# Shaping a nanobody against SecB

The target is the preprotein translocase subunit SecB from Planococcaceae, possibly a single domain of it. The site considered here combines a helical stretch, bearing acidic, uncharged and basic side chains, with a neighbouring strand.

Target sequence: MKDPVIKFKGYSIQQMIYQKVDSKEGSPSSKLNLSCGISEDMKFGKIIITVEFINSEVQILLTVEGLFDVKGVESKESIEEFLTVNGTAIVYPYVRSIMSMVSSLDSNNAIILPTINTTNFID

Starting nanobody (VHH): QVQLQESGGGLVQPGGSLRLSCAASGSVSNILLMGWYRQTPGNQRELVATIFMAGSTRYADSLKGRFTISRENAENTVYLQMNSLKPEDTAIYYCKYVQFDIRSGVEIYWGQGTQVTVSS

Computed backbone of the complex, before any changes:
Amino acid sequence: MKDPVIKFKGYSIQQMIYQKVDSKEGSPSSKLNLSCGISEDMKFGKIIITVEFINSEVQILLTVEGLFDVKGVESKESIEEFLTVNGTAIVYPYVRSIMSMVSSLDSNNAIILPTINTTNFID
Amino acid sequence: QVQLQESGGGLVQPGGSLRLSCAASGSVSNILLMGWYRQTPGNQRELVATIFMAGSTRYADSLKGRFTISRENAENTVYLQMNSLKPEDTAIYYCKYVQFDIRSGVEIYWGQGTQVTVSS
Repeated sequence: MKDPVIKFKGYSIQQMIYQKVDSKEGSPSSKLNLSCGISEDMKFGKIIITVEFINSEVQILLTVEGLFDVKGVESKESIEEFLTVNGTAIVYPYVRSIMSMVSSLDSNNAIILPTINTTNFID
Repeated sequence: QVQLQESGGGLVQPGGSLRLSCAASGSVSNILLMGWYRQTPGNQRELVATIFMAGSTRYADSLKGRFTISRENAENTVYLQMNSLKPEDTAIYYCKYVQFDIRSGVEIYWGQGTQVTVSS
């Protein structure tokens, strides 16, 4: 099997904004924006994923960039196809993981299990 | 759920033209690509053309120059302009729509198909 022509090199956080909001009106909402870029020499590609999550307590904006090396000669169209489909599938799980972790850091949003009264176990 | 509405097929003489359209409605999200495939009896669907979210297009090699894919962003509609039609272009043409939903990931939708018949 030949090596992949386009290889994932990793991701980086380009922007992360966490803000408290005072509004109590809205249901949770989220927006996702996807874009891609190809270097002028067509040796590198990137997929950029921006997520905005808003609920009654917080607004979170996260931008993550996935970087890819292009090995060999590929058309601009083939690189864009890969970034759109495969690049999104590769990078989005990291975006999801980061959002989950950030949303759970504030003690107001933490899951606090109820205390257990063990004296009732002998019923 | 996304619903796809295909139109524009039919019967045409060799050398003629047709324009297919496919409109997406319902819970539309981030569109990754839209495209057209075709199928003849006893064969698998084959790529005709794809348009990606940034506007790049891809065509089956044998069809380049005769067919043009385009889209109208405001209406989530993709078009296939088919020129210089030949009898071998006779097939059922299917719209393909791929979106990314933040909760479910990649979602793929197919239209019901529209018949294109090229005969003298």

All structures and binding outcomes here are predictions, with no measured affinities behind them. Residues are numbered sequentially along each chain, not by an antibody scheme. Each trial mutates the parent, the best nanobody so far, in its binding loops (CDRs).

## 1. What does L32Y + F52Y + T57Y + R58K do?

The starting nanobody has no reliable placement on SecB, so these residues have no known partners. Predicted affinity is lower, and the mutations are dropped. The variant cannot be placed either, leaving no contacts to explain why.

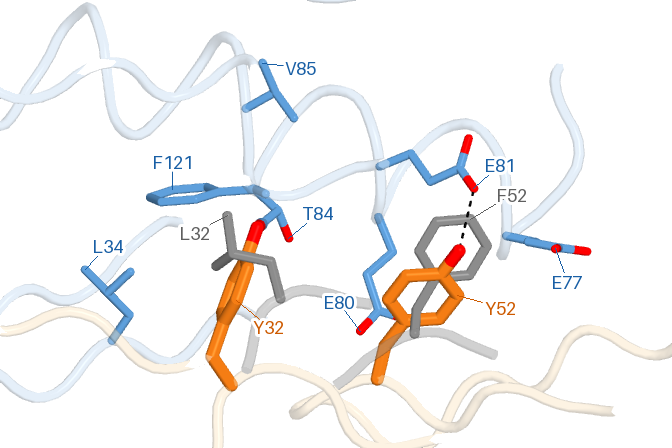
F52Y and L32Y, with old side chains in gray, new ones in orange, and target residues including L34, E80 and E81 in blue. Throughout, dashed lines are the polar contacts of just the one model drawn; a bond that most other predictions lack is treated as absent in the text.

## 2. How does A54S + T57S + F100L + I102E fare?

Again, the old residues have no assignable contacts. This variant is far more likely to bind, by the model, and becomes the parent.

In CDR2, S54 hydrogen-bonds to target E80, while S57 grazes target E77. In CDR3, L100 nestles against target L32, T88 and Y92, and E102 makes a hydrogen bond to target S30 and a backbone one to target Y92. A leucine fitting a largely nonpolar patch, with polar bonds to orient the loops, probably helps, though no mutation can be credited alone.

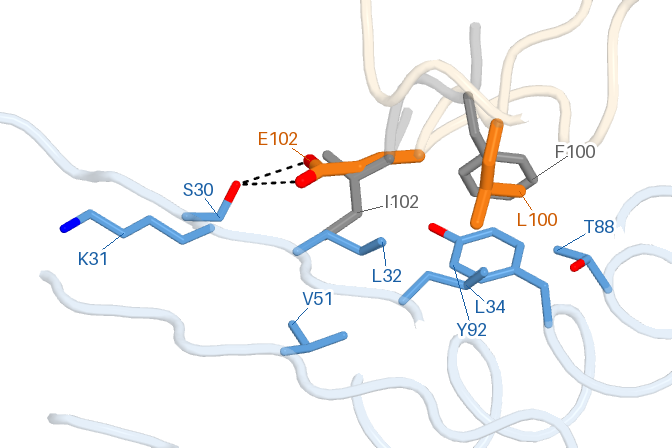
F100L and I102E near target S30, L32, T88 and Y92.

## 3. What follows from N30H + R58Y + L100G + S104W?

N30 and L100 both touch target L32, R58 forms a salt bridge with target E81, and S104 brushes target R96. Predicted affinity is far lower, and no dependable complex emerges. Glycine removes the L100 side chain and loosens the loop, a plausible contributor.

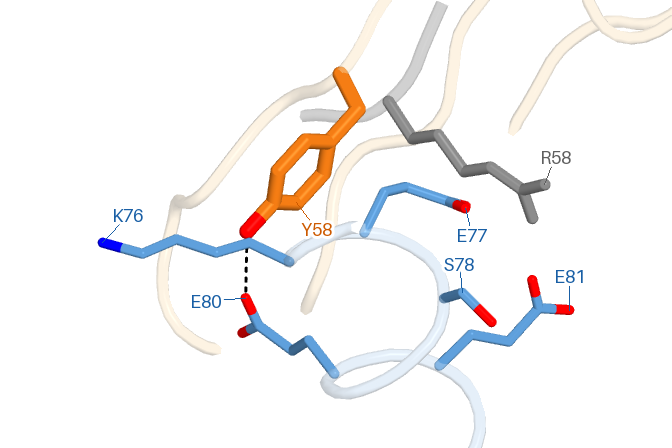
R58Y near target E77, S78 and E81.

## 4. Does F52L + R58Y + R103T + S104T matter?

F52 lies against target E80 and E81, R58 meets target E77, S78 and E81, and R103 and S104 adjoin target R96. Predicted affinity is about the same, so the parent stays.

L52 keeps the same partners. Y58 loses the salt bridge and touches only target E77, while M53 gains target T84 and L100 gains target L34, perhaps compensating. T103 retains a backbone hydrogen bond to target R96, which apparently does not require arginine at 103.

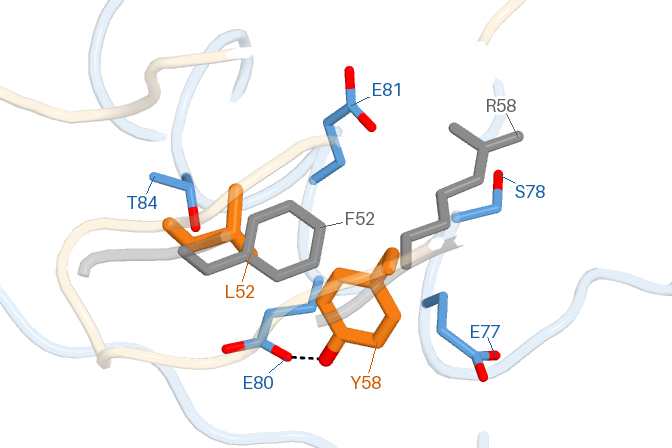
F52L and R58Y near target E77, E80 and E81.

## 5. What happens with N30A + S54Y + D101G + V106S?

N30 touches target L32, S54 bonds to target E80, D101 skims target Y92, and V106 covers target T88 and A89. By the model, binding is much less likely, and the pose becomes uncertain. Tyrosine may crowd the serine's spot, while the smaller residues may give up packing.

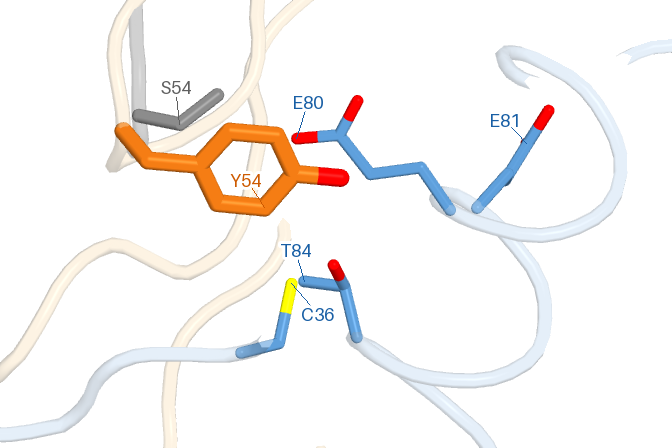
S54Y overlaid on the parent's pose, near target E80 and T84.

## 6. What is the effect of M53W + S56F?

M53 rests on target L34, and S56 hydrogen-bonds to target E80. The pair gives far lower predicted affinity and no trustworthy placement. Phenylalanine cannot replace the serine's hydrogen bond, and two large aromatic residues may overfill this part of CDR2.

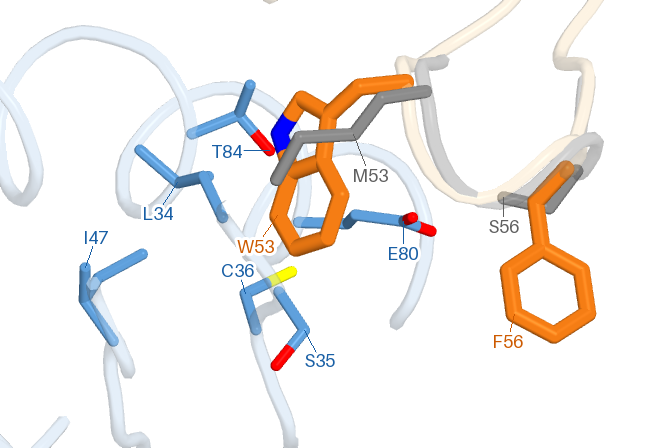
M53W and S56F overlaid on the parent's pose, near target L34 and E80.

## 7. Where does L32W + M53L + S56G + E102A lead?

Binder L32 touches target T88, M53 touches target L34, S56 bonds to target E80, and E102 to target S30 and Y92. The variant is far less likely to bind, by the model, and lacks a settled pose. Losing two hydrogen-bonding side chains could be responsible, as could tryptophan's bulk.

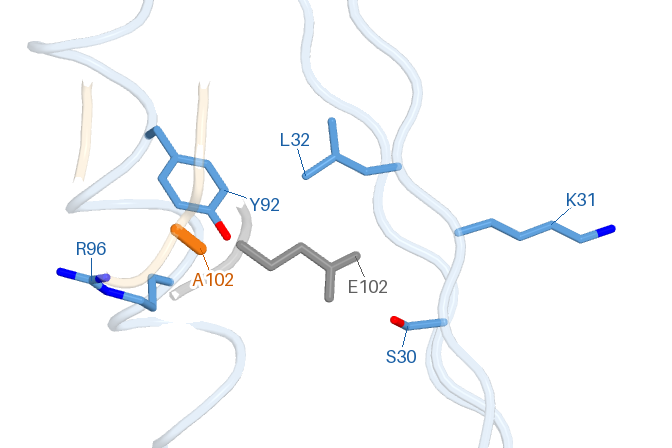
E102A overlaid on the parent's pose, near target S30 and Y92.

## 8. What comes of N30T + R58G + G105M + V106I?

N30 meets target L32, R58 pairs with target E81, G105 grazes target Y92 and R96, and V106 sits on target T88 and A89. Predicted affinity is much lower, with the binding geometry unresolved. Removing the arginine or enlarging the CDR3 residues might spoil the fit.

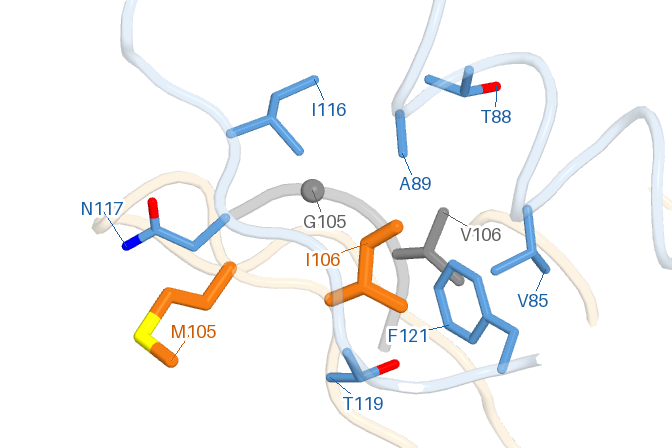
V106I and G105M near target V85, T88 and A89.

## 9. How about R58S + L100V?

R58 lies along target E77 and S78 and pairs with target E81, while L100 contacts target L32, T88 and Y92. The model finds binding far less likely and cannot place the nanobody reliably. Both replacements are shorter and may not reach their partners.

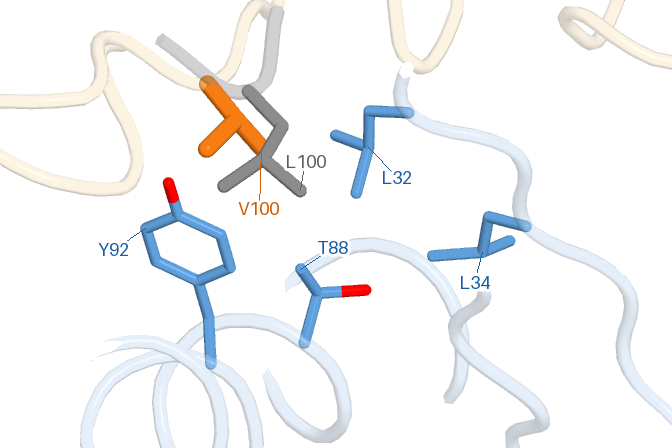
L100V near target L32, T88 and Y92.

## 10. What does S57G + G105E change?

The existing contacts are faint: S57 with target E77, and G105 with target Y92 and R96. Predicted affinity is far lower, without a credible pose. Such light contacts do not explain this, though the loop may need glycine's small size or backbone freedom at 105.

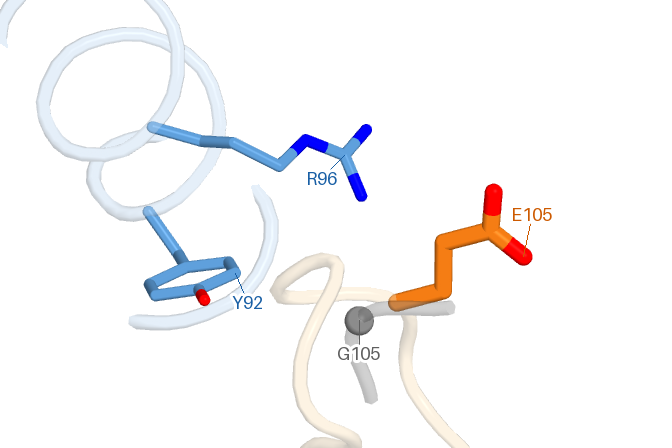
G105E overlaid on the parent's pose, near target Y92 and R96.

## 11. What happens with F52L + I108T?

F52 lies against target E80 and E81, whereas I108 has no persistent partner on the target. Predicted affinity is higher, and this variant becomes the parent.

L52 keeps both partners and adds target T84, and T108 also makes no steady contact. T50 now touches and hydrogen-bonds to target E81, which loses its salt bridge to binder K96, and L100 reaches target L34. The smaller leucine may let CDR2 settle closer to the helix, although neither mutation is tested alone.

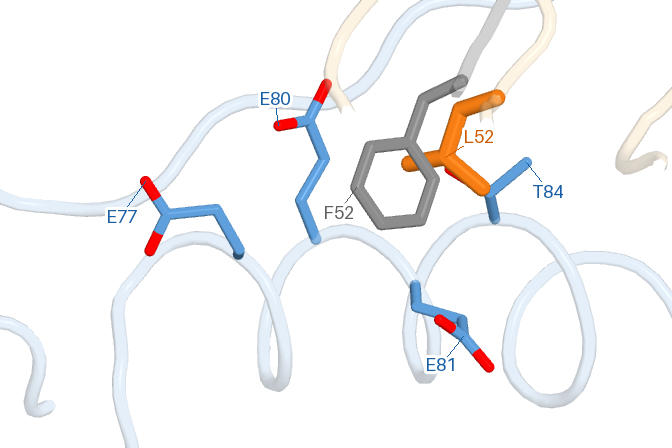
F52L near target E80, E81 and T84.

## 12. How does L32Y + L100K + D101M + S104D fare?

Binder L32 and L100 share target L34 and T88, while D101 brushes target Y92 and S104 target R96. Binding becomes far less likely, by the model, and no clear pose remains. Lysine's charge probably suits the nonpolar patch poorly, and tyrosine may crowd it.

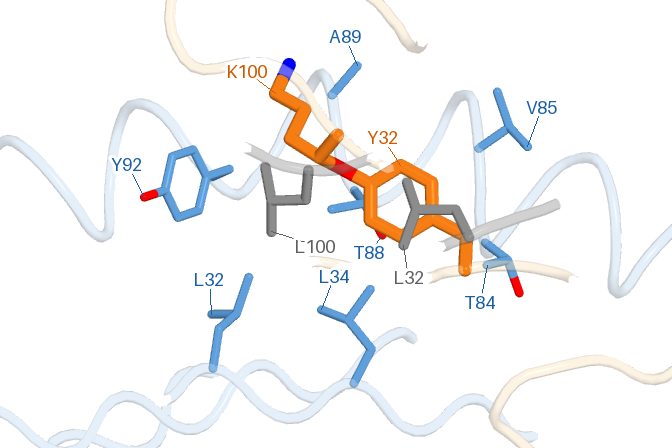
L32Y and L100K near target L34, T88 and Y92.

## 13. What does N30Y + S54H + L100W + S104W do?

N30 touches target L32, S54 bonds to target E80, L100 spans target L32, L34, T88 and Y92, and S104 skims target R96. Predicted affinity is far lower.

Y30 touches both target leucines, but W100 leaves them, lying on target T88, A89 and Y92. H54 lacks the bond to target E80, W104 has no lasting contact, and E102 loses its hydrogen bonds. The larger rings plausibly push the loops out of alignment.

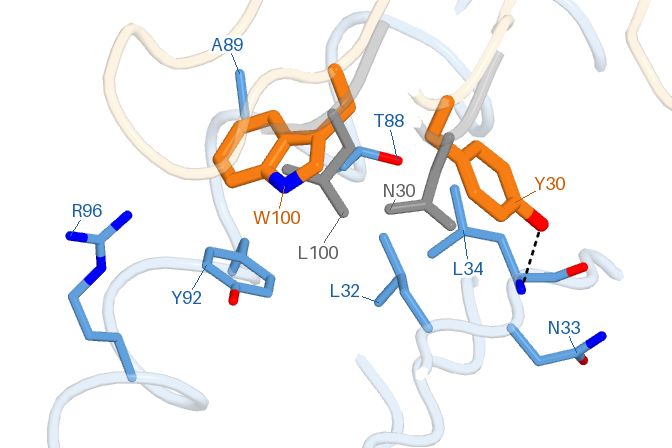
L100W and N30Y near target L32, L34 and Y92.

## 14. Does L33F + S56N matter?

L33 sits against target E81 and V85, and S56 bonds to target E80. The variant is less likely to bind, by the model. Both new residues keep those interactions, and M53 gains target T84, so the contacts do not explain the decline.

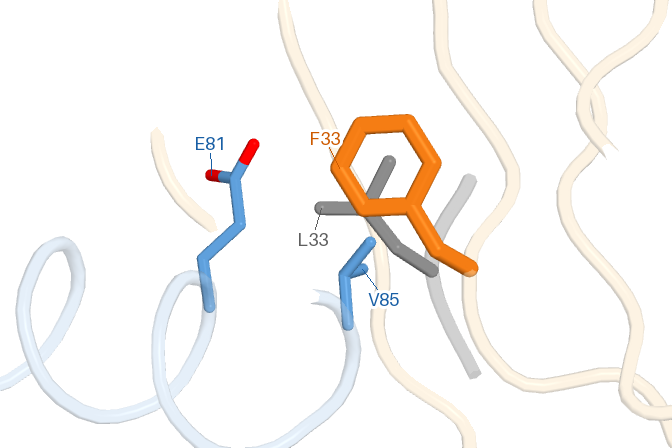
L33F near target E81 and V85.

## 15. What follows from N30T + S56L?

N30 rests on target L32, and S56 hydrogen-bonds to target E80. The result is lower predicted affinity. T30 only grazes target L34, while L56 lies against target E77 and E80 without the hydrogen bond. Nonpolar contact is probably a poor substitute beside these carboxylates.

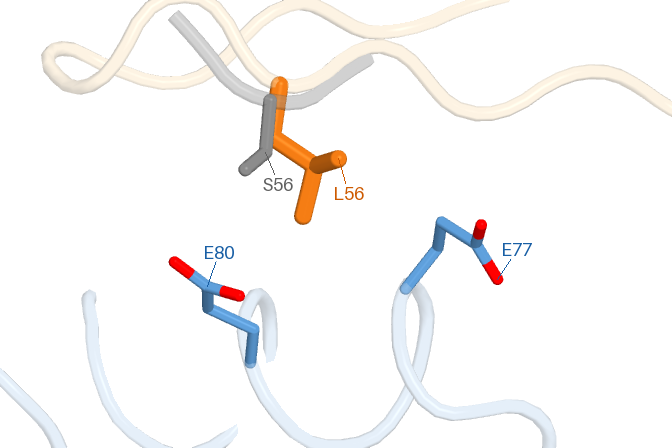
S56L near target E77 and E80.

## 16. How about L32Q + M53S + S104I + G105A?

Binder L32 covers target L34, T84 and T88, M53 also meets target L34, and S104 and G105 brush target R96 and Y92, respectively. Predicted affinity is much lower, and the placement is unreliable. Polar replacements may weaken the nonpolar packing around target L34.

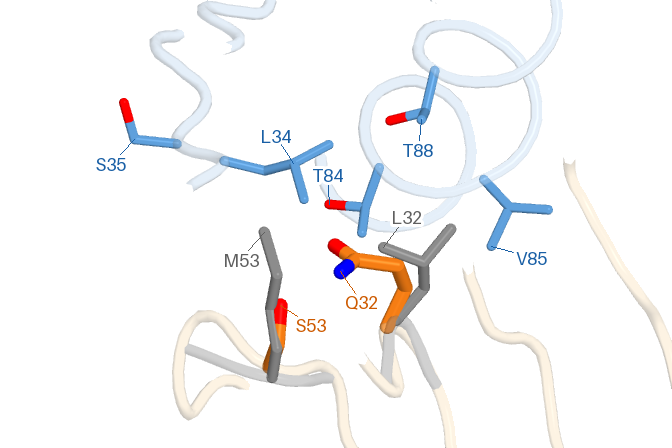
L32Q and M53S overlaid on the parent's pose, near target L34 and T88.

## 17. Where does L52R + R58F + L100P + G105S lead?

L52 touches target E80, E81 and T84, R58 pairs with target E81, L100 bridges the target's strand and helix, and G105 skims target Y92. By the model, this variant is far less likely to bind, with no convincing pose. Proline may distort CDR3, and arginine may not fit at 52 despite the nearby acids.

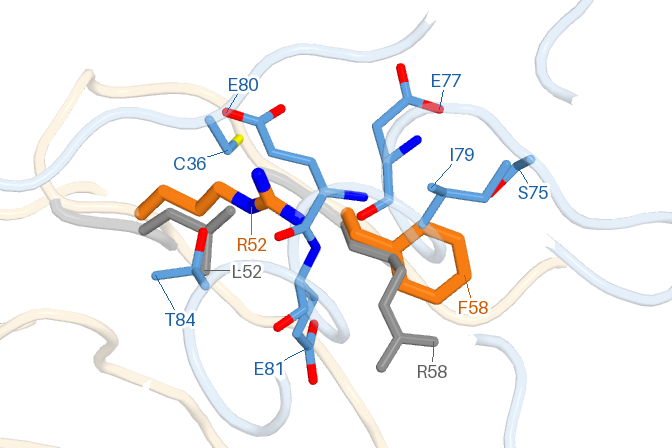
L52R and R58F overlaid on the parent's pose, near target E77, E80 and E81.

## 18. What comes of L32Q + T50K?

Binder L32 contacts target L34, T84 and T88, and T50 hydrogen-bonds to target E81. Predicted affinity is far lower, and the complex is no longer well defined. Lysine complements glutamate in charge but may be too long here, while glutamine may sacrifice nonpolar packing.

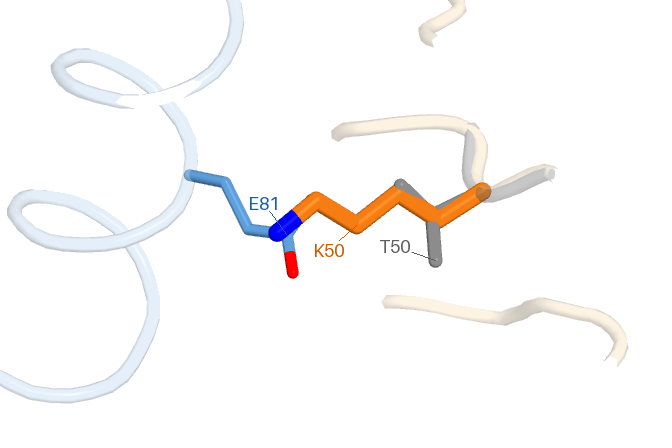
T50K overlaid on the parent's pose, near target E81.

## Which design comes out best?

The best is the design from trial 11, carrying F52L + A54S + T57S + F100L + I102E + I108T. Its predicted affinity is far higher than the starting nanobody's, and its interface is modelled with moderate confidence.

Final sequence: QVQLQESGGGLVQPGGSLRLSCAASGSVSNILLMGWYRQTPGNQRELVATILMSGSSRYADSLKGRFTISRENAENTVYLQMNSLKPEDTAIYYCKYVQLDERSGVETYWGQGTQVTVSS

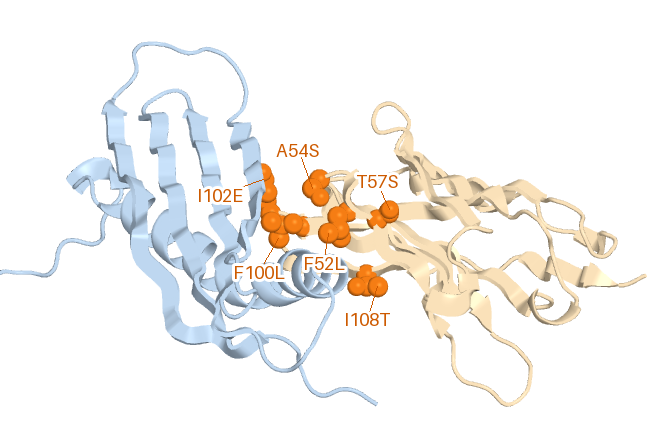
The final complex, with the target in pale blue, the nanobody in pale orange and side chains that differ from the start as orange spheres.

## What does this target want from a binder?

Because mutations come in groups, preferences at single positions are inferences. The predictions favor medium-sized nonpolar side chains where strand meets helix: binder L32, M53, L100 and V106 over target L32, L34, T88, A89 and Y92, with binder L33 and V98 on target V85.

At target E80 and E81, they favor small hydroxyl groups (binder T50, S54 and S56) around a leucine at 52. Binder R58 adds a salt bridge, although one variant holds level without it. At the other end, binder N30 touches target L32, E102 hydrogen-bonds to target S30, and positions 102 and 103 make backbone hydrogen bonds with target Y92 and R96.

The predictions disfavor combinations that put aromatic residues at binder positions 32, 33, 53, 54 or 56, bring polar or charged residues into the nonpolar patch, or replace L100 or G105. Adding positive charge near the target's acids is no shortcut either, as both variants that do so have far lower predicted affinity.